# Designing a helical binder for a DUF4180 domain

The target is a DUF4180 domain-containing protein from Gammaproteobacteria. The site poses a mixed chemical problem. One target helix offers a small, mostly nonpolar surface, Ala20, Leu23, Ser24 and Leu27, with the acidic Glu21 beside it. A second helix brings Lys57, Asn60 and the large aromatic Tyr61, then runs into a loop at His62. A binder has to cover the greasy patch while satisfying the polar groups around it.

Target sequence: MAAIHREGSGLILGSHDEIAEVLSRSLSQSGIVLNERDLAPAFFDLSTRIAGELFQKIINYHSLLAIVVVDPARYGERFSELVHEHQDHSHIRFFKNQTDAELWLTAVT

The binder is a 77-residue helical miniprotein. Its helix 2 faces Tyr61 and His62, and its helix 4 lies along the Ala20 to Leu27 surface.

Starting binder sequence: SREELRRRLGRVLRRLSGNPERFEYILNDLGIEVPRGEDGRVTPITEAQAEEIAQKIIELDPDINPELKEILFRMAQ

Predicted complex (target, then binder):
Amino acid sequence: MAAIHREGSGLILGSHDEIAEVLSRSLSQSGIVLNERDLAPAFFDLSTRIAGELFQKIINYHSLLAIVVVDPARYGERFSELVHEHQDHSHIRFFKNQTDAELWLTAVT
Amino acid sequence: SREELRRRLGRVLRRLSGNPERFEYILNDLGIEVPRGEDGRVTPITEAQAEEIAQKIIELDPDINPELKEILFRMAQ
Repeated sequence: MAAIHREGSGLILGSHDEIAEVLSRSLSQSGIVLNERDLAPAFFDLSTRIAGELFQKIINYHSLLAIVVVDPARYGERFSELVHEHQDHSHIRFFKNQTDAELWLTAVT
Repeated sequence: SREELRRRLGRVLRRLSGNPERFEYILNDLGIEVPRGEDGRVTPITEAQAEEIAQKIIELDPDINPELKEILFRMAQ
């Protein structure tokens, strides 16, 4: 129950304006799972700082974030490097499928 | 209503206080004194303490950390 991701009704993270909503859901639900359908192209462009700001706030507020991306290489070398850097991160991780993301959130909650 | 918001935010704060590091960070980031036991440890707060802190958050200067206040208010809805 507590680890079950509540996907947003129309939540699409594509600007800094949505970060507060993502954080509020993560804190309310003992972590959040974001799928590719929840993410606009700007999220994958690291120069926008959307991912960086979100990740820092997840860490700061001691919350949890799982991101499901089937093929990180599709989004370029910089995004693939970001995924690699988070392979063992205690608060933020990437997965290829929803099931593994939910298992991780359950294990660390 | 303002009273309903205080009660809901109090429940959120009480839940957050179950993680002492998270709760301490949040209150410090708002400039609000963190309740501590005699041993100096952050402990889960009572309902009365939570509603008192919620009232302080509601009354904070609007320019103080508006994003964190927005996060907390969203959690209280």

Both the structures and the changes in binding described here are computed by a model, not measured at the bench. Each candidate is compared with the parent sequence, meaning the best design so far.

## 1. Met75 to Leu

This candidate changes Met75, near the end of the binder's helix 4, to Leu. It is far inferior to the parent by the score, so Met75 stays. In the parent, Met75 packs against the target's Ser24 and Leu27. Leu75 keeps both contacts and adds Ser28, while the binder's Ile71 trades its packing on Ser24 for a backbone hydrogen bond to the same residue. These contacts do not account for so large a drop.

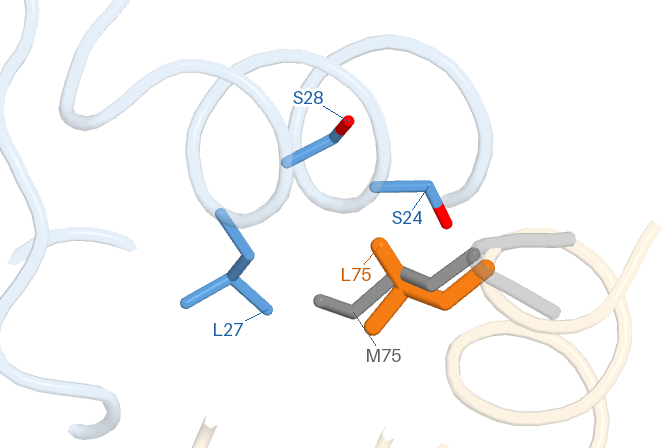
Close-up of Met75 to Leu, with the old side chain gray, the new one orange and the target's Ser24, Leu27 and Ser28 blue. Dashes in these pictures mark polar contacts in a single prediction; some don't hold up in repeat predictions, and the text doesn't count them.

## 2. Glu21 to Arg with Ile71 to Val

Two changes come together here: Glu21 to Arg on helix 2 and Ile71 to Val on helix 4. Predicted binding is weaker, and the parent sequence is kept. Glu21 packs on the target's His62; Arg21 hardly meets it. Val71 still covers Ala20, Leu23 and Ser24, as Ile71 does. The visible loss is therefore at position 21, where the charge is reversed, but the pair cannot be separated, and the shorter Val may also contribute.

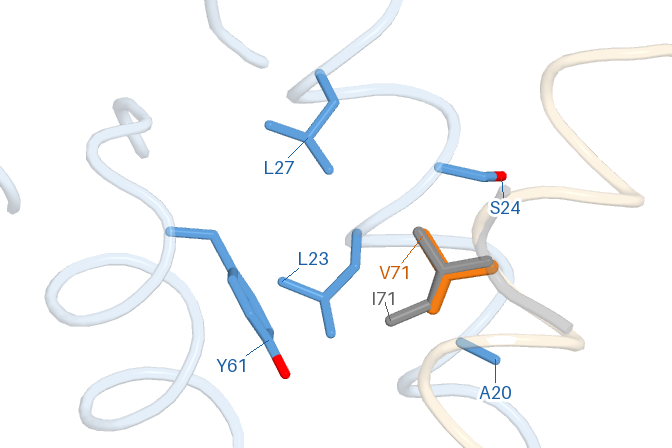
Close-up of Ile71 to Val, with the target's Ala20, Leu23, Ser24, Leu27 and Tyr61.

## 3. Leu16 to Ile with Ile71 to Leu

Leu16 on helix 1 becomes Ile, and Ile71 becomes Leu. The combination is strongly disfavored by the calculation and is not carried forward. Leu16 only grazes the target's Leu27, and Ile16 loses even that. Leu71 reaches Leu27 and Tyr61 but gives up Ala20. Around it, the binder's Asp29 loses its hydrogen bond to Tyr61, Glu67 its packing on Lys57, and Glu70 its packing on Ala20. The change in side-chain shape at 71 may disturb these neighbors, though Ile16 could share the blame.

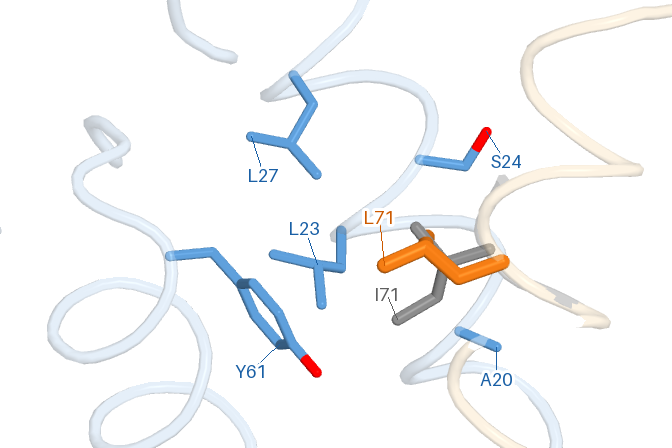
Close-up of Ile71 to Leu, with the target's Ala20, Leu23, Ser24, Leu27 and Tyr61.

## 4. Arg74 to Leu

Arg74, on helix 4, is replaced by Leu. The change is predicted to be beneficial, and Leu74 enters the parent sequence. Arg74 packs on the target's Ala20, Glu21 and Ser24 and forms a salt bridge with Glu21. Leu74 keeps all the packing and drops the salt bridge. A plausible reading is that a nonpolar side chain suits this small, partly greasy surface well enough to outweigh the lost charge pairing.

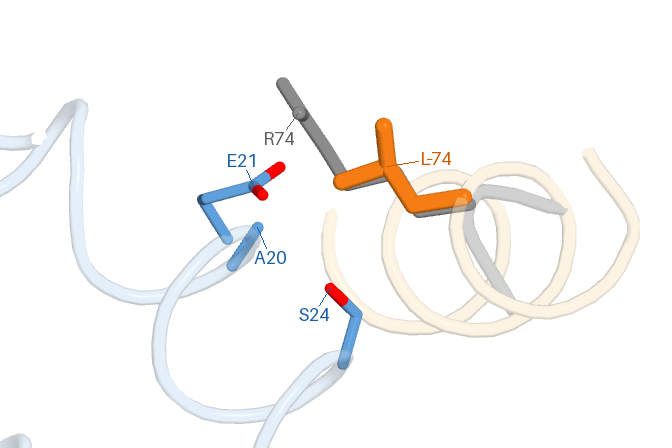
Close-up of Arg74 to Leu, with the target's Ala20, Glu21 and Ser24.

## 5. Leu68 to Lys with Leu74 to Phe

On helix 4, Leu68 becomes Lys and the newly placed Leu74 becomes Phe. By the score this candidate is far inferior, and neither change is kept. Both new residues hold their predecessors' contacts: Lys68 on the target's Tyr61, Phe74 on Ala20, Glu21 and Ser24. The losses are on helix 2, where Tyr25 no longer hydrogen-bonds Asn60 and Asp29 no longer hydrogen-bonds Tyr61. Placing a charged side chain against an aromatic ring in a packed spot may be costly, but the larger Phe74 is an equally open suspect.

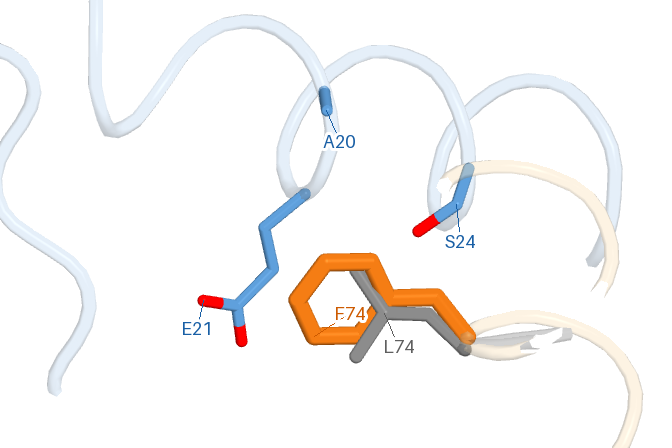
Close-up of Leu74 to Phe, with the target's Ala20, Glu21 and Ser24.

## 6. Leu68 to Phe

This candidate makes a single change, Leu68 to Phe. Predicted binding is much weaker, so Leu68 remains. Phe68 still packs on the target's Tyr61, as Leu68 does, but the binder's Asp29 loses its hydrogen bond to Tyr61 and Leu74 loses its contact with Glu21. Since Phe is also nonpolar, its greater bulk is the likelier problem, perhaps by pushing neighboring residues out of place.

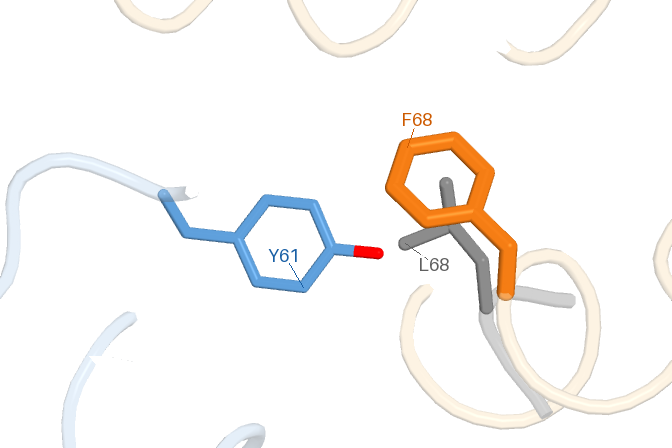
Close-up of Leu68 to Phe, with the target's Tyr61.

## 7. Arg22 to Ile with Tyr25 to Leu

Two helix 2 residues change: Arg22 to Ile and Tyr25 to Leu. The calculation strongly disfavors the pair, and the parent sequence stands. Arg22 packs on the target's Leu27 and His62, and its side chain hydrogen-bonds the backbone of Tyr61 and His62. Ile22 retains only the packing on His62. Tyr25 hydrogen-bonds Asn60 and packs on Asn60 and Tyr61; Leu25 turns to His62 instead. Hydrocarbon side chains cannot replace those hydrogen bonds, which may explain part of the loss, but the two positions are not separated.

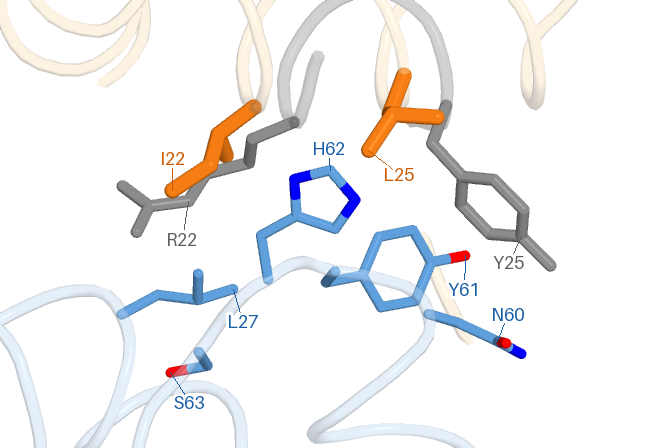
Close-up of Arg22 to Ile and Tyr25 to Leu, with the target's Leu27, Asn60, Tyr61, His62 and Ser63.

## 8. Ile26 to Met

Ile26, in the middle of helix 2, becomes Met. The change is predicted to be neutral, and Ile26 is retained. Ile26 packs on the target's Tyr61; Met26 does too, and also reaches Leu27. Meanwhile the binder's Arg22 gives up its hydrogen bonds to the backbone of Tyr61 and His62 and packs on Tyr61 instead. The added nonpolar contact may offset the lost polar ones.

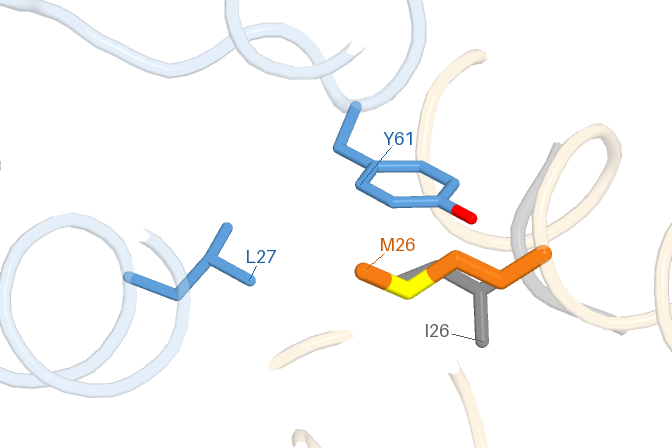
Close-up of Ile26 to Met, with the target's Leu27 and Tyr61.

## 9. Arg22 to Glu

Here Arg22 alone is changed, to Glu. The result is far inferior by the score, and Arg22 stays. Glu22 still packs on the target's Leu27 but loses His62 and both hydrogen bonds to the backbone. Elsewhere on the binder, Tyr25 loses its hydrogen bond to Asn60 and Leu74 its contact with Glu21. The reversed charge is the probable cause, because losing the same two backbone hydrogen bonds goes unpenalized in the Ile26 to Met candidate.

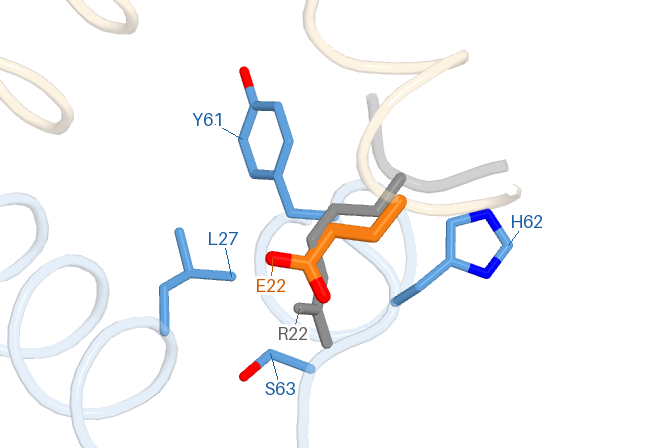
Close-up of Arg22 to Glu, with the target's Leu27, Tyr61, His62 and Ser63.

## 10. Tyr25 to Ala with Ile71 to Thr

Tyr25 on helix 2 shrinks to Ala, and Ile71 on helix 4 becomes Thr. Predicted binding is stronger, and both changes join the parent sequence. Ala25 keeps its packing on the target's Tyr61 but loses Asn60 altogether, hydrogen bond included. Thr71 keeps Leu23 and Ser24 and releases Ala20. In exchange, the binder's Asp29 now packs on Tyr61, and Glu67 packs on Ile19 and Ala20. Smaller side chains may let these neighbors settle closer, though which change matters more is unknown.

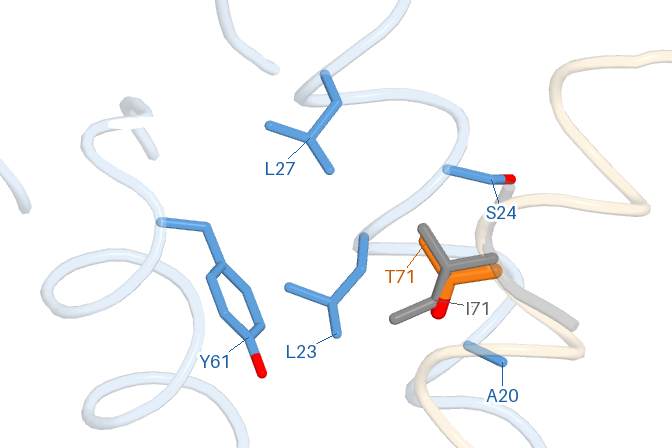
Close-up of Ile71 to Thr, with the target's Ala20, Leu23, Ser24, Leu27 and Tyr61.

## 11. Arg22 to Ala with Ala25 to Tyr

Arg22 is cut back to Ala while position 25 returns from Ala to Tyr. This pair is strongly disfavored by the calculation, leaving the parent sequence unchanged. Ala22 touches only the target's His62, without Arg22's packing on Leu27 or its backbone hydrogen bonds. Tyr25 recovers its hydrogen bond to Asn60 and its packing on Asn60 and Tyr61, while Asp29 loses its packing on Tyr61. The regained Tyr25 contacts evidently do not compensate, and the short Ala22 may be the larger fault.

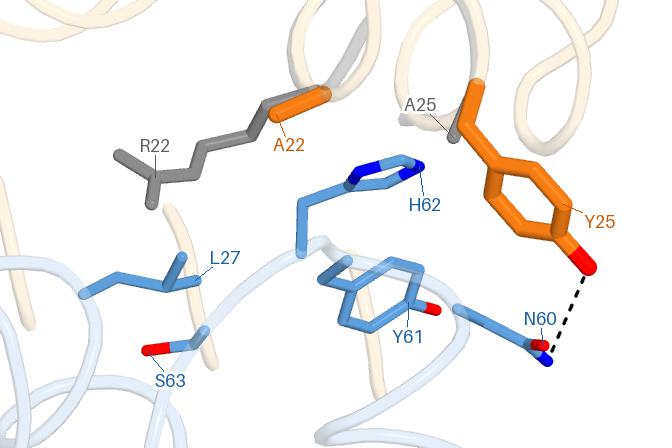
Close-up of Arg22 to Ala and Ala25 to Tyr, with the target's Leu27, Asn60, Tyr61, His62 and Ser63.

## 12. Arg22 to Gln

Arg22 is changed to Gln, on its own. Predicted binding is essentially level with the parent, which keeps Arg22. Gln22 packs on the target's Leu27 and preserves both side-chain hydrogen bonds to the backbone of Tyr61 and His62; only the packing on His62 goes. This suggests that a polar, uncharged side chain can do most of what Arg22 does.

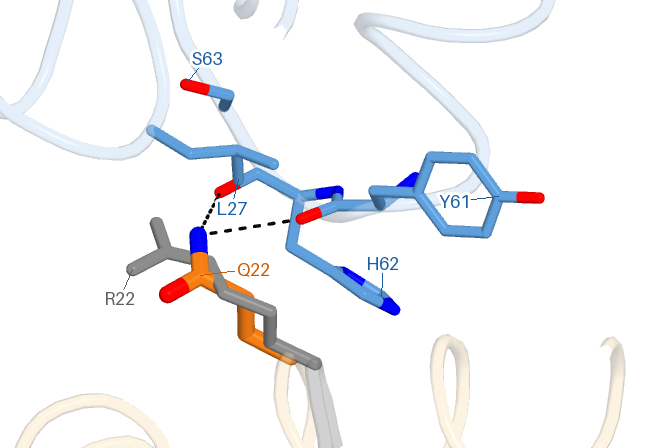
Close-up of Arg22 to Gln, with the target's Leu27, Tyr61, His62 and Ser63.

## 13. Arg22 to Ala with Met75 to Leu

Arg22 to Ala is now paired with Met75 to Leu. By the score the candidate is far inferior, and neither change is adopted. Ala22 has only a faint touch on the target's Tyr61 and His62. Leu75 packs on Ser24, Leu27 and Ser28 and gains a backbone hydrogen bond to Ser24, while Glu67 loses Ile19 and Ala20. Met75 to Leu is costly by itself in the first candidate, so it may contribute here, alongside the shortened side chain at 22.

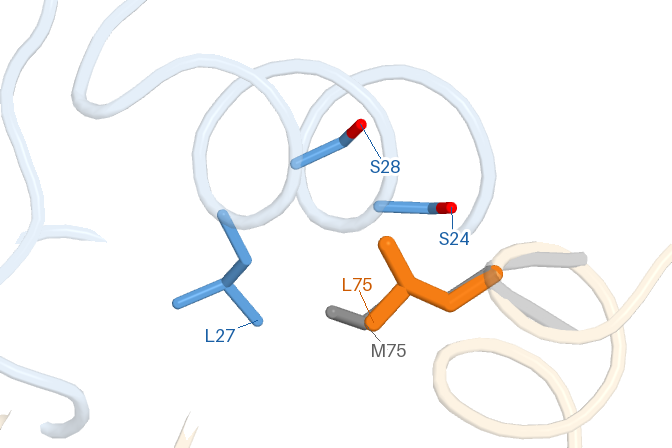
Close-up of Met75 to Leu, with the target's Ser24, Leu27 and Ser28.

## 14. Glu21 to Lys with Ile26 to Gly

On helix 2, Glu21 becomes Lys and Ile26 becomes Gly. The pair is predicted to be highly deleterious, and the parent sequence is retained. In the parent, Glu21 packs on the target's His62 and Ile26 on Tyr61. The model finds no reliable placement for the variant, so its new contacts cannot be read. Gly removes the whole nonpolar side chain and tends to loosen a helix, a likely contributor beside the charge reversal at 21.

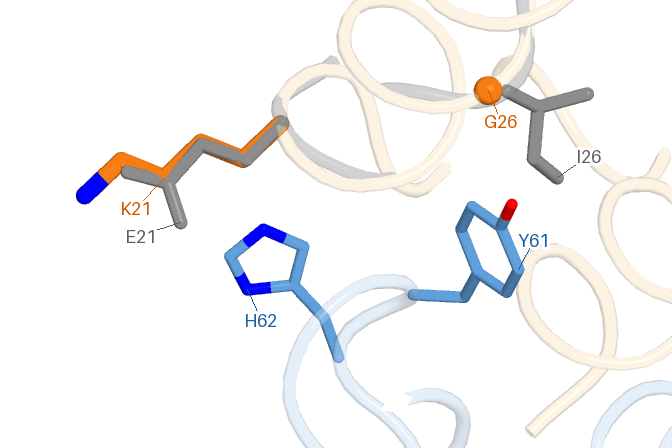
Close-up of Glu21 to Lys and Ile26 to Gly, with the variant laid onto the earlier design's pose and the target's Tyr61 and His62 shown.

## 15. Asp29 to Tyr

Asp29, toward the end of helix 2, becomes Tyr. The score barely distinguishes this candidate from the parent, and Asp29 is kept. Asp29 hydrogen-bonds the target's Asn60 and Tyr61 and packs on Tyr61. Tyr29 keeps the bond to Asn60 and packs on both residues. Nearby, Glu21 loses His62, Arg22 its hydrogen bond to the Tyr61 backbone, and Ala25 its contact with Tyr61. The broader aromatic packing may balance these losses.

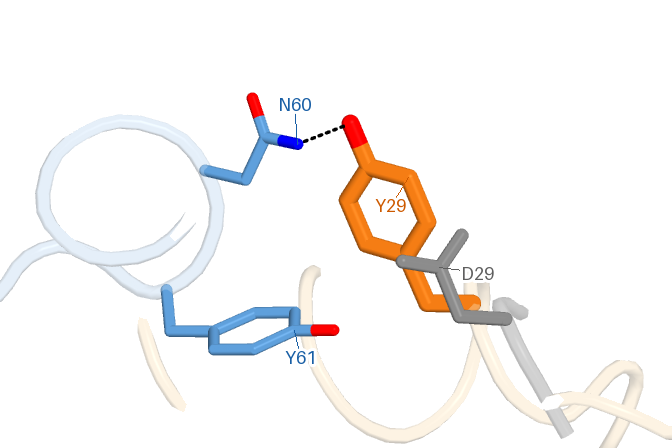
Close-up of Asp29 to Tyr, with the target's Asn60 and Tyr61.

## 16. Leu68 to Tyr with Glu70 to Asp

On helix 4, Leu68 becomes Tyr and Glu70 becomes Asp. The calculation disfavors this candidate heavily, and the parent sequence is unchanged. Leu68 packs on the target's Tyr61 and Glu70 on Ala20. With the variant, the model cannot settle on a trustworthy arrangement, so there are no new contacts to interpret. The bulk of Tyr68 is a reasonable suspect, but the shorter Asp70 is not excluded.

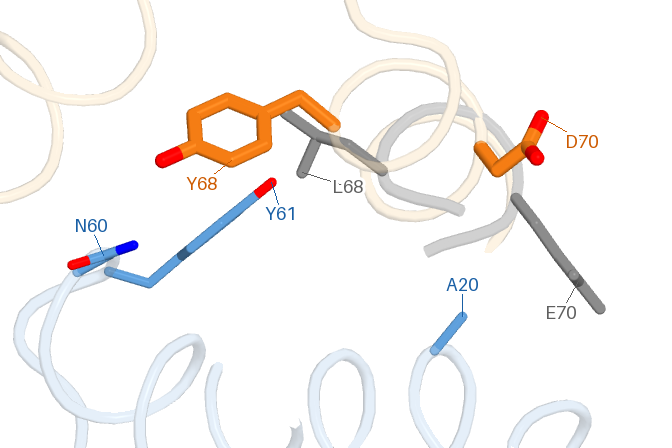
Close-up of Leu68 to Tyr and Glu70 to Asp, with the target's Ala20, Asn60 and Tyr61.

## The final design

The best design overall is the parent sequence after candidate 10, carrying Tyr25 to Ala, Ile71 to Thr and Arg74 to Leu. It is far superior to the starting binder by the score, and its predicted interface is confident.

Final binder sequence: SREELRRRLGRVLRRLSGNPERFEAILNDLGIEVPRGEDGRVTPITEAQAEEIAQKIIELDPDINPELKETLFLMAQ

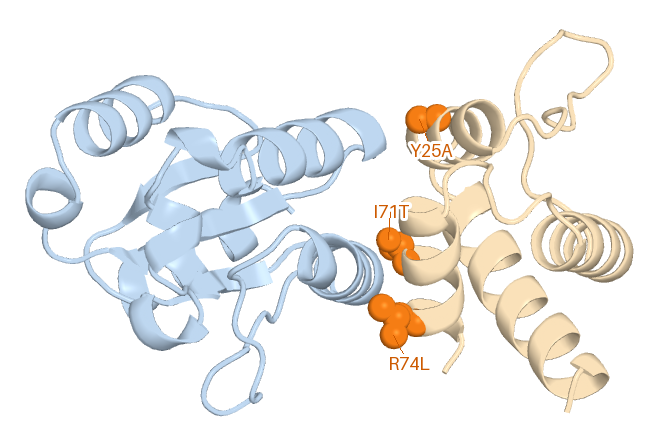
The whole final complex, target pale blue and binder pale orange, with the side chains that differ from the start shown as orange spheres.

## What this target wants from a binder

The predictions favor a binder whose helix 4 covers the target's Ala20 to Leu27 surface with modest, well-fitted side chains. Leu74 is preferred to Arg, even at the cost of a salt bridge. Met75 should stay, since Leu is heavily penalized there, for reasons the contacts do not reveal. Leu68 against Tyr61 is equally sensitive: Phe alone is poor, and Lys and Tyr fare badly in pairs. Thr71 appears in the best design, but only tested together with Ala25.

On helix 2, position 22 favors a long side chain that can hydrogen-bond the backbone of Tyr61 and His62. Arg and Gln score alike, while Glu is to be avoided; Ile and Ala do badly, though only in combinations. Position 26 accepts Ile or Met against Tyr61, and position 29 accepts Asp or Tyr. At 21, Glu is the safer choice, as Arg and Lys both appear in weaker pairs.

The broader lesson is that keeping, or even adding, contacts does not guarantee a better prediction. Here, fit and compatible charge seem to matter more than bulk.